Side-chain replacements in a minibinder for a Pseudomonadota thioesterase

The starting design is a 79-residue minibinder that lays its second strand alongside a strand of its target, a thioesterase from Pseudomonadota. All structures here are models, and each effect on binding comes from a calculation on the interface rather than from an experiment.

Target sequence: MIEPTSAEFLQQVRVYYEDTDAAGIVFYANYLKFFERARTEWLRALGFNQSELVGRTGRVFVVHSLDMRYRKPARLDDLLTIRSQITRVGRASIHFAQRAERDGELLAEGGIQVCCVDTTNLRPAELPGDVHDKLKSIQG

Starting design: MSVLGLLVAKAFDYEGRPIYVIRYKGDRMINFYYKDGKVYMISADKRSFIFNNFDEMEEYFKKFFDEKELEVLRKVKPQ

Binder K10 and F12 form backbone hydrogen bonds with target M68, and F12 also with target Y70. Binder L7, A9, A11, I19 and V21 cover a largely hydrophobic surface that includes target Y28, V63, L66, M68 and Y70. Binder Y14 rests against the target loop from R71 to P73, while binder R23 forms a salt bridge with target E36.

Each design is made from, and compared with, the best so far, called the reference. The starting design is the first reference.

1. Problem: Binder A9, in strand 2, touches target L66. What does the bulkier A9I do? Solution: It is predicted to impair binding. I9 reaches target L32 as well, but binder K10 loses its backbone hydrogen bond to target M68, and binder V21 leaves target Y28 and Y70. The branched side chain may wedge the surfaces apart.

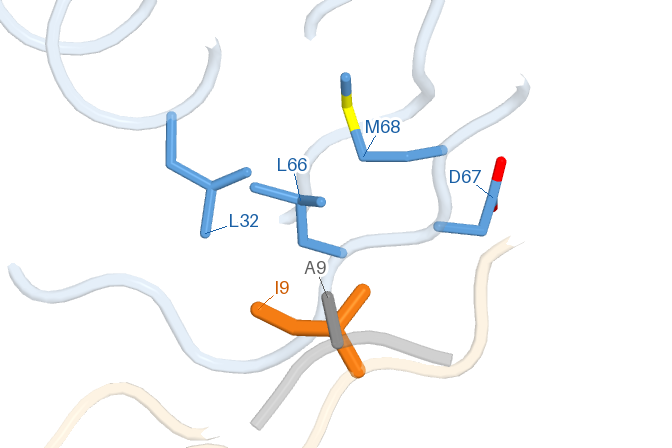
A9I, with the old side chain gray, the new one orange, and target L32, L66, D67 and M68 blue. Throughout, dashed lines are the polar contacts of just the one model drawn; a bond that most other predictions lack is treated as absent in the text.

2. Problem: Binder D13 ends strand 2 and lies against target Y28. How does D13F fare? Solution: The replacement is computed to be strongly unfavorable. The binder cannot be placed reliably, so there are no new contacts to read. The small, charged aspartate may support a local shape that phenylalanine does not.

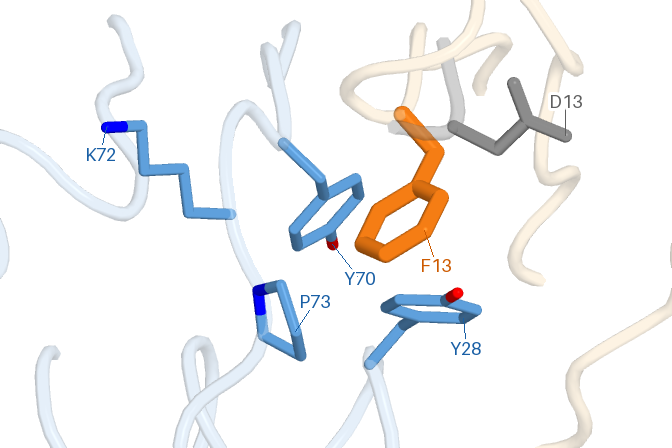
D13F with target Y28, Y70, K72 and P73.

3. Problem: Binder Y14, in a loop, touches target Y28 and Y70 through P73. What follows when Y14F removes its hydroxyl? Solution: Predicted binding is about the same, and Y14 stays. F14 keeps that packing and adds target I25, though a backbone hydrogen bond to target Y70 disappears. The ring probably matters more than the hydroxyl.

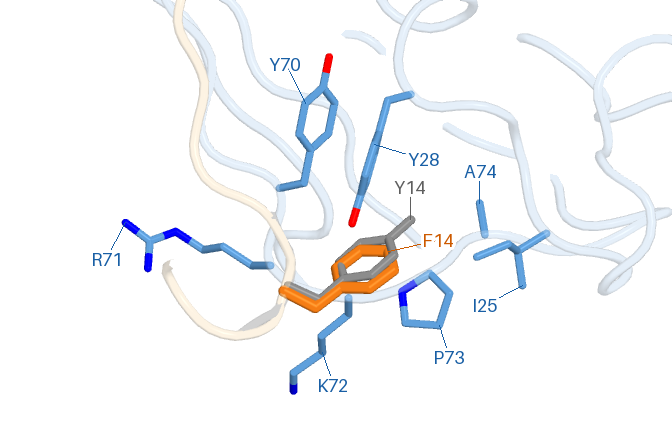
Y14F with target I25, Y28 and Y70 through A74.

4. Problem: Binder V21, in strand 3, contacts target Y28, A29 and Y70. What is the effect of V21L? Solution: This design is predicted to bind more tightly and becomes the reference. L21 meets target L32 and M68 instead, suggesting that its extra length suits these hydrophobic partners. Binder S2 gains hydrogen bonds to the backbone of target V63 and H64, while binder K10 and Y14 lose their backbone bonds to the target.

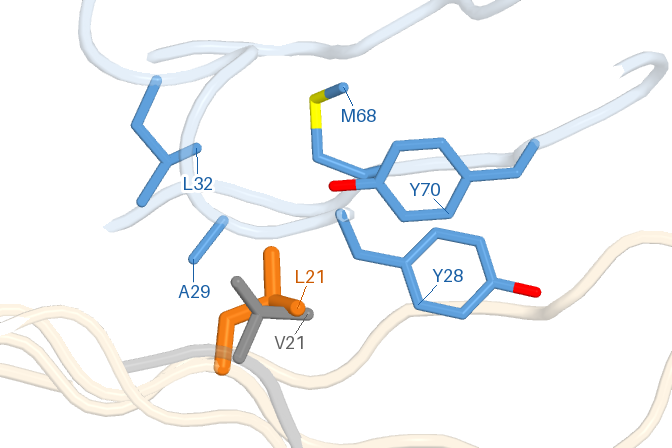
V21L among target Y28, A29, L32, M68 and Y70.

5. Problem: Binder L21 touches target L32 and M68, while binder K46, in strand 6, touches target D21 and hydrogen-bonds to the backbone of target T20. What do L21W and K46H do together? Solution: They are predicted to impair binding severely, leaving no dependable model of the complex. Tryptophan may be too large for the space, but its effect cannot be separated from that of K46H.

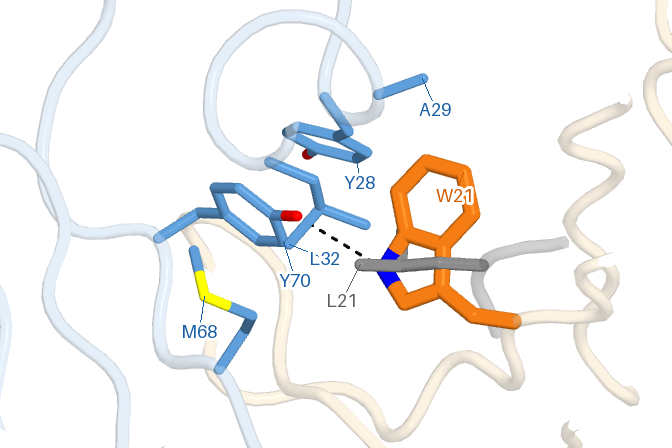
L21W among target Y28, A29, L32, M68 and Y70.

6. Problem: Binder M1, in strand 1, grazes target H64 and S65, and binder I42, in strand 5, rests on target F27. How does M1V with I42A compare? Solution: The pair is computed to be favorable, and both enter the reference. V1 brushes target H64, and A42 still meets target F27. These contacts do not explain the gain, and neither replacement can be credited alone.

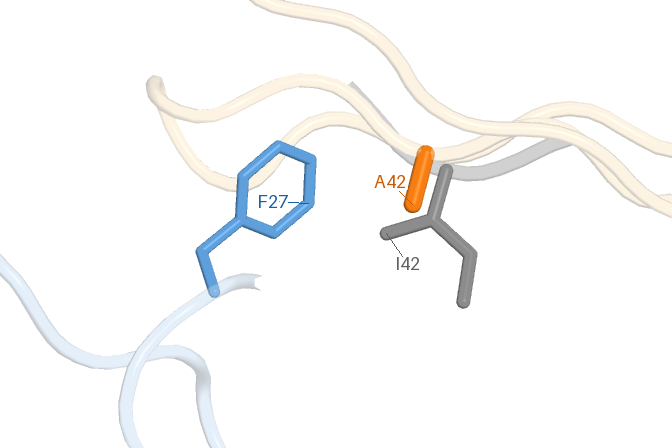
I42A beside target F27.

7. Problem: Binder F12, in strand 2, pairs its backbone with target M68 and Y70 and leans on target R69. Does F12Y change anything? Solution: It is computed to be neutral and is not kept. Y12 makes the same contacts, so the hydroxyl seems to add little.

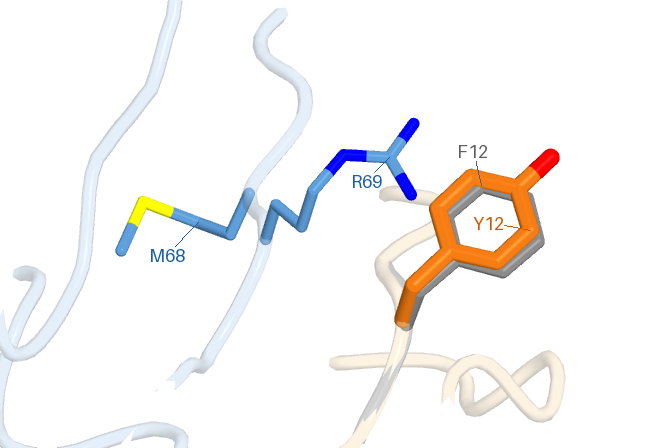
F12Y beside target M68 and R69.

8. Problem: Binder R23, in strand 3, forms a salt bridge with target E36. What happens with the uncharged R23Q? Solution: Predicted binding hardly moves, and R23 stays. Q23 loses the bridge and only skims target L32. The bridge may be worth little overall, as is common when water competes for charged groups.

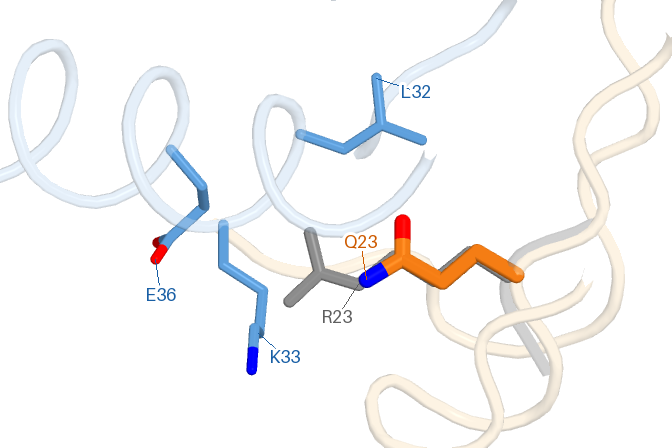
R23Q near target L32, K33 and E36.

9. Problem: Binder S43, in strand 5, has only slight contact with target F27. What does the longer, hydrophobic S43M do? Solution: The design is predicted to bind about as well as the reference, which stands. M43 also just grazes target F27, so the added bulk apparently finds little to cover.

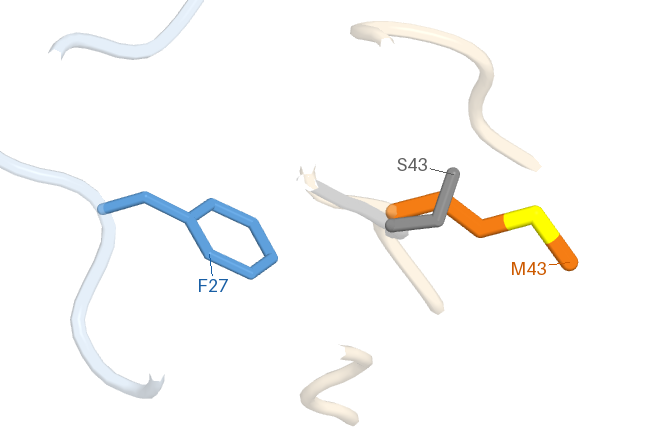
S43M beside target F27.

10. Problem: Binder L7, in strand 2, sits against target V63 and L66, while binder I30, in strand 4, brushes target F27 and A29. How does L7A with I30L fare? Solution: The design is predicted to bind much more weakly. A7 has no consistent target contact, L30 skims target F27, and binder S2 loses hydrogen bonds to target V63 and H64. Lost hydrophobic packing at position 7 is a plausible cause, although the pair does not isolate it.

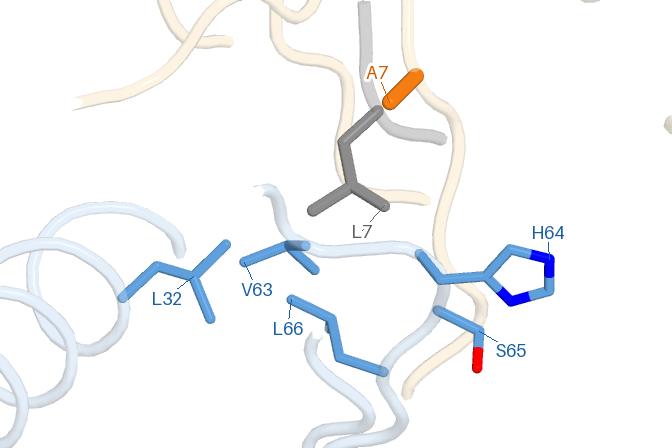
L7A with target L32 and V63 through L66.

11. Problem: In strand 4, binder M29 touches target A29, L32 and K33, and binder I30 grazes target F27 and A29. What comes of M29Y with I30M? Solution: Computed binding is essentially unchanged, and neither is kept. Both new residues retain the old partners, suggesting some freedom in side-chain shape here.

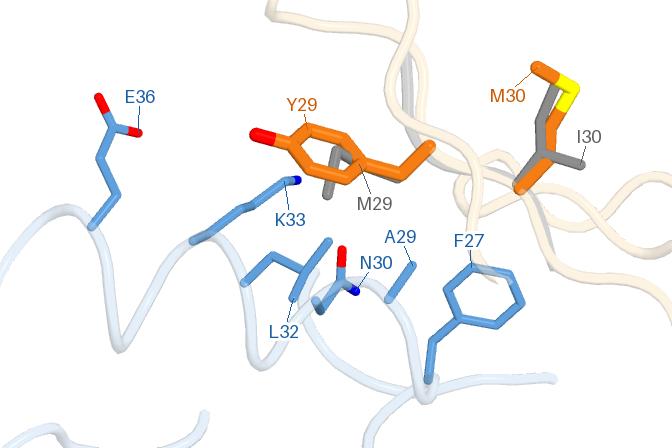
M29Y and I30M with target F27, A29, N30, L32, K33 and E36.

12. Problem: Binder I30 lies at the fringe of target F27 and A29. What does the aromatic I30F do? Solution: It is predicted to improve binding and joins the reference. F30 touches the same residues just as lightly, so the contacts leave the gain unexplained. The ring might instead steady the binder's own fold.

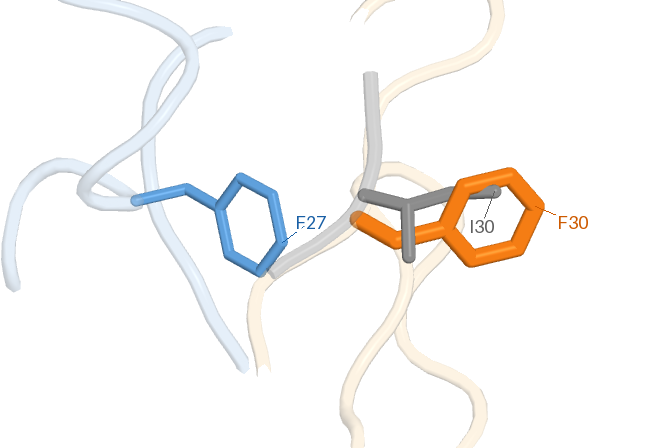
I30F beside target F27.

13. Problem: Binder F30 lightly contacts target F27 and A29. How does F30Y compare? Solution: The replacement is computed to be neutral, so F30 stays. Y30 keeps the same marginal contacts, and either ring appears to serve.

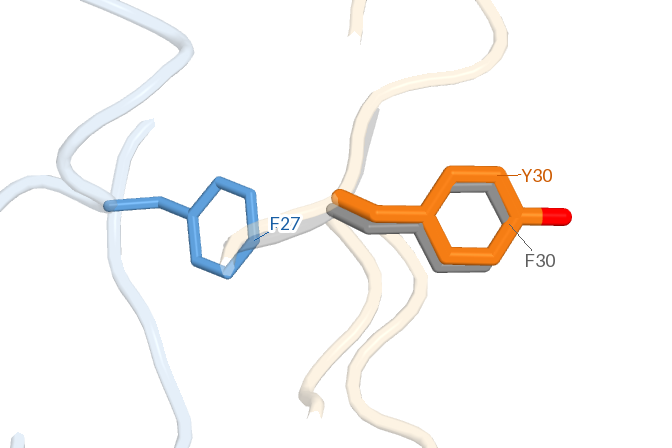
F30Y beside target F27.

14. Problem: Binder F12 still pairs with target M68 and Y70 and touches target R69. What does F12Y do with binder F30 present? Solution: Again predicted binding is about level, and F12 stays. Y12 preserves those contacts, and its hydroxyl appears to find no new partner.

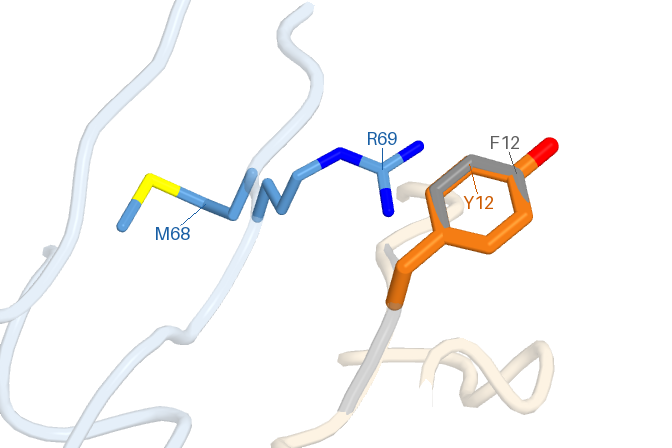
F12Y with target M68 and R69.

15. Problem: The side chains of binder F12 and D13 lie against target R69 and Y28, respectively. What is the effect of F12Q with D13I? Solution: The pair is computed to be unfavorable. Q12 keeps the backbone pairing but leaves target R69, while I13 still touches target Y28. Binder Y14 regains its backbone bond to target Y70 but loses packing against target Y28, Y70 and K72. The lost packing may explain the result, with either replacement potentially responsible.

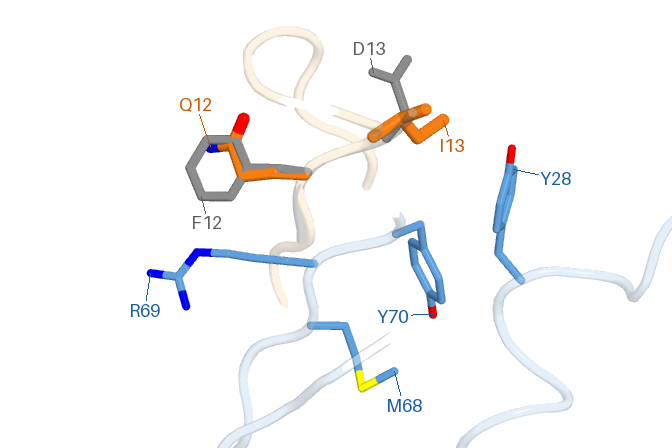
F12Q and D13I with target Y28, M68, R69 and Y70.

16. Problem: Binder D13 contacts target Y28. What happens with D13T, similar in size but branched and uncharged? Solution: Much weaker binding is predicted, and the binder's placement becomes uncertain. Since threonine and phenylalanine both fare badly, aspartate's charge or hydrogen-bonding geometry probably matters beyond its size.

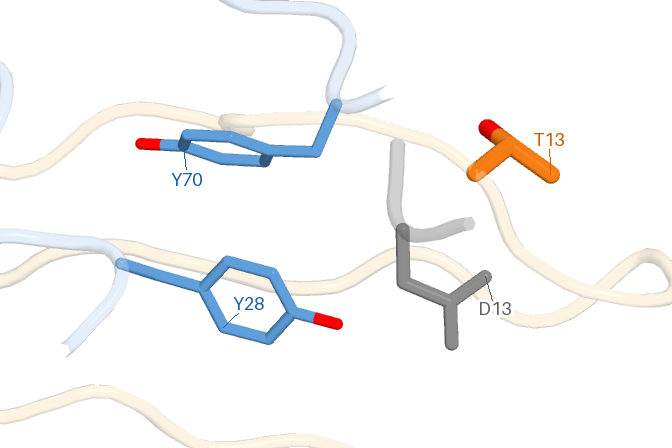
D13T laid onto the reference pose, with target Y28 and Y70.

17. Problem: Binder F12 meets target M68, R69 and Y70, whereas binder F65, in a loop, has no lasting target contact. What do F12Y and F65L do together? Solution: They are predicted to leave binding much as it is, and neither is kept. Y12 holds the backbone pairing without packing against target R69, and L65 stays off the interface. That arginine contact may therefore be dispensable.

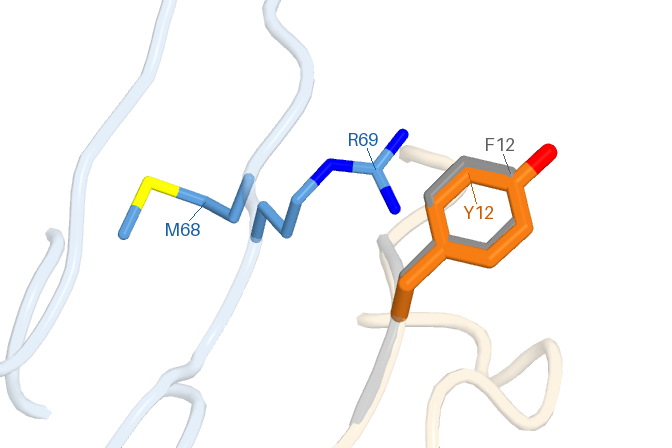
F12Y near target M68 and R69.

18. Problem: Binder L4, in a loop, just reaches target L122. How does the shorter L4V fare? Solution: It is computed to make little difference, and L4 stays. V4 sits more fully against target L122, but this contact seems to contribute little.

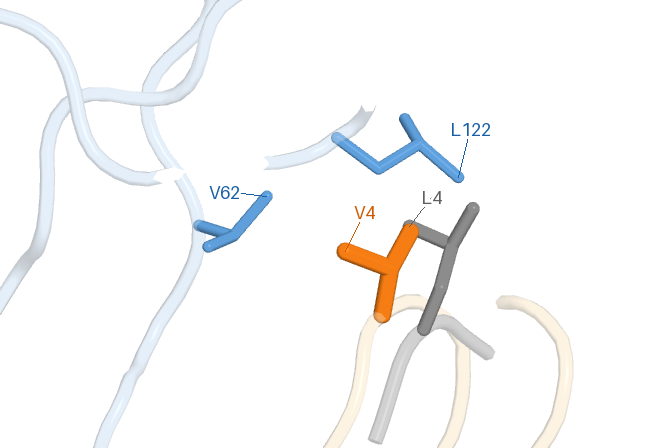
L4V with target V62 and L122.

19. Problem: Binder G16, in strand 3, scarcely contacts target R69. What follows when G16T adds a side chain? Solution: The replacement is predicted to impair binding greatly, and no reliable bound arrangement emerges. Glycine allows backbone angles that threonine resists, so the change may distort the nearby loop carrying binder Y14.

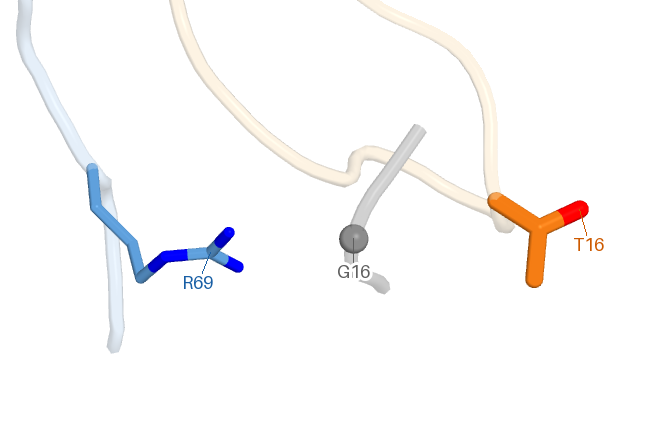
G16T laid onto the reference pose, with target R69.

The best overall is design 12, which carries M1V, V21L, I30F and I42A and is predicted to bind much more tightly than the starting design.

Final design: VSVLGLLVAKAFDYEGRPIYLIRYKGDRMFNFYYKDGKVYMASADKRSFIFNNFDEMEEYFKKFFDEKELEVLRKVKPQ

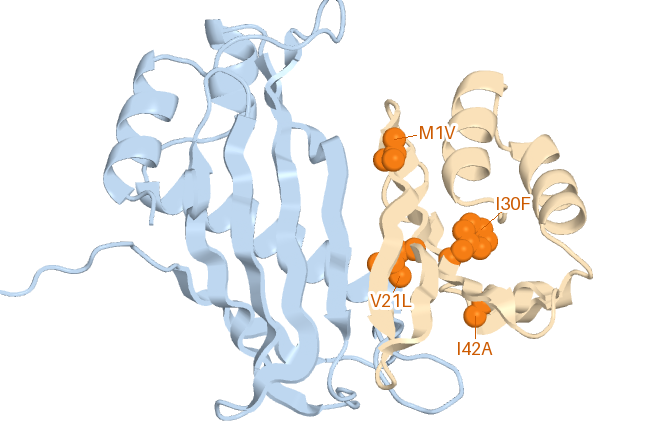
The whole final complex, with the target pale blue, the binder pale orange, and the side chains that differ from the start as orange spheres.

The predictions favor a binder that pairs its second strand with target M68 and Y70 and covers the adjoining hydrophobic surface through binder L7, A9, A11, I19 and L21. Size matters there: alanine is preferred to isoleucine at binder position 9, and leucine to valine at 21. Phenylalanine or tyrosine suits binder positions 12 and 14, and also 30, despite its slight contact. Binder V1 and A42 are favored as a pair, while positions 4, 23, 29 and 43 tolerate the replacements tried.

The predictions also favor keeping binder D13 and G16, on either side of the Y14 loop, although both touch little of the target. They argue against L7A with I30L, L21W with K46H, and F12Q with D13I, each judged only as a pair.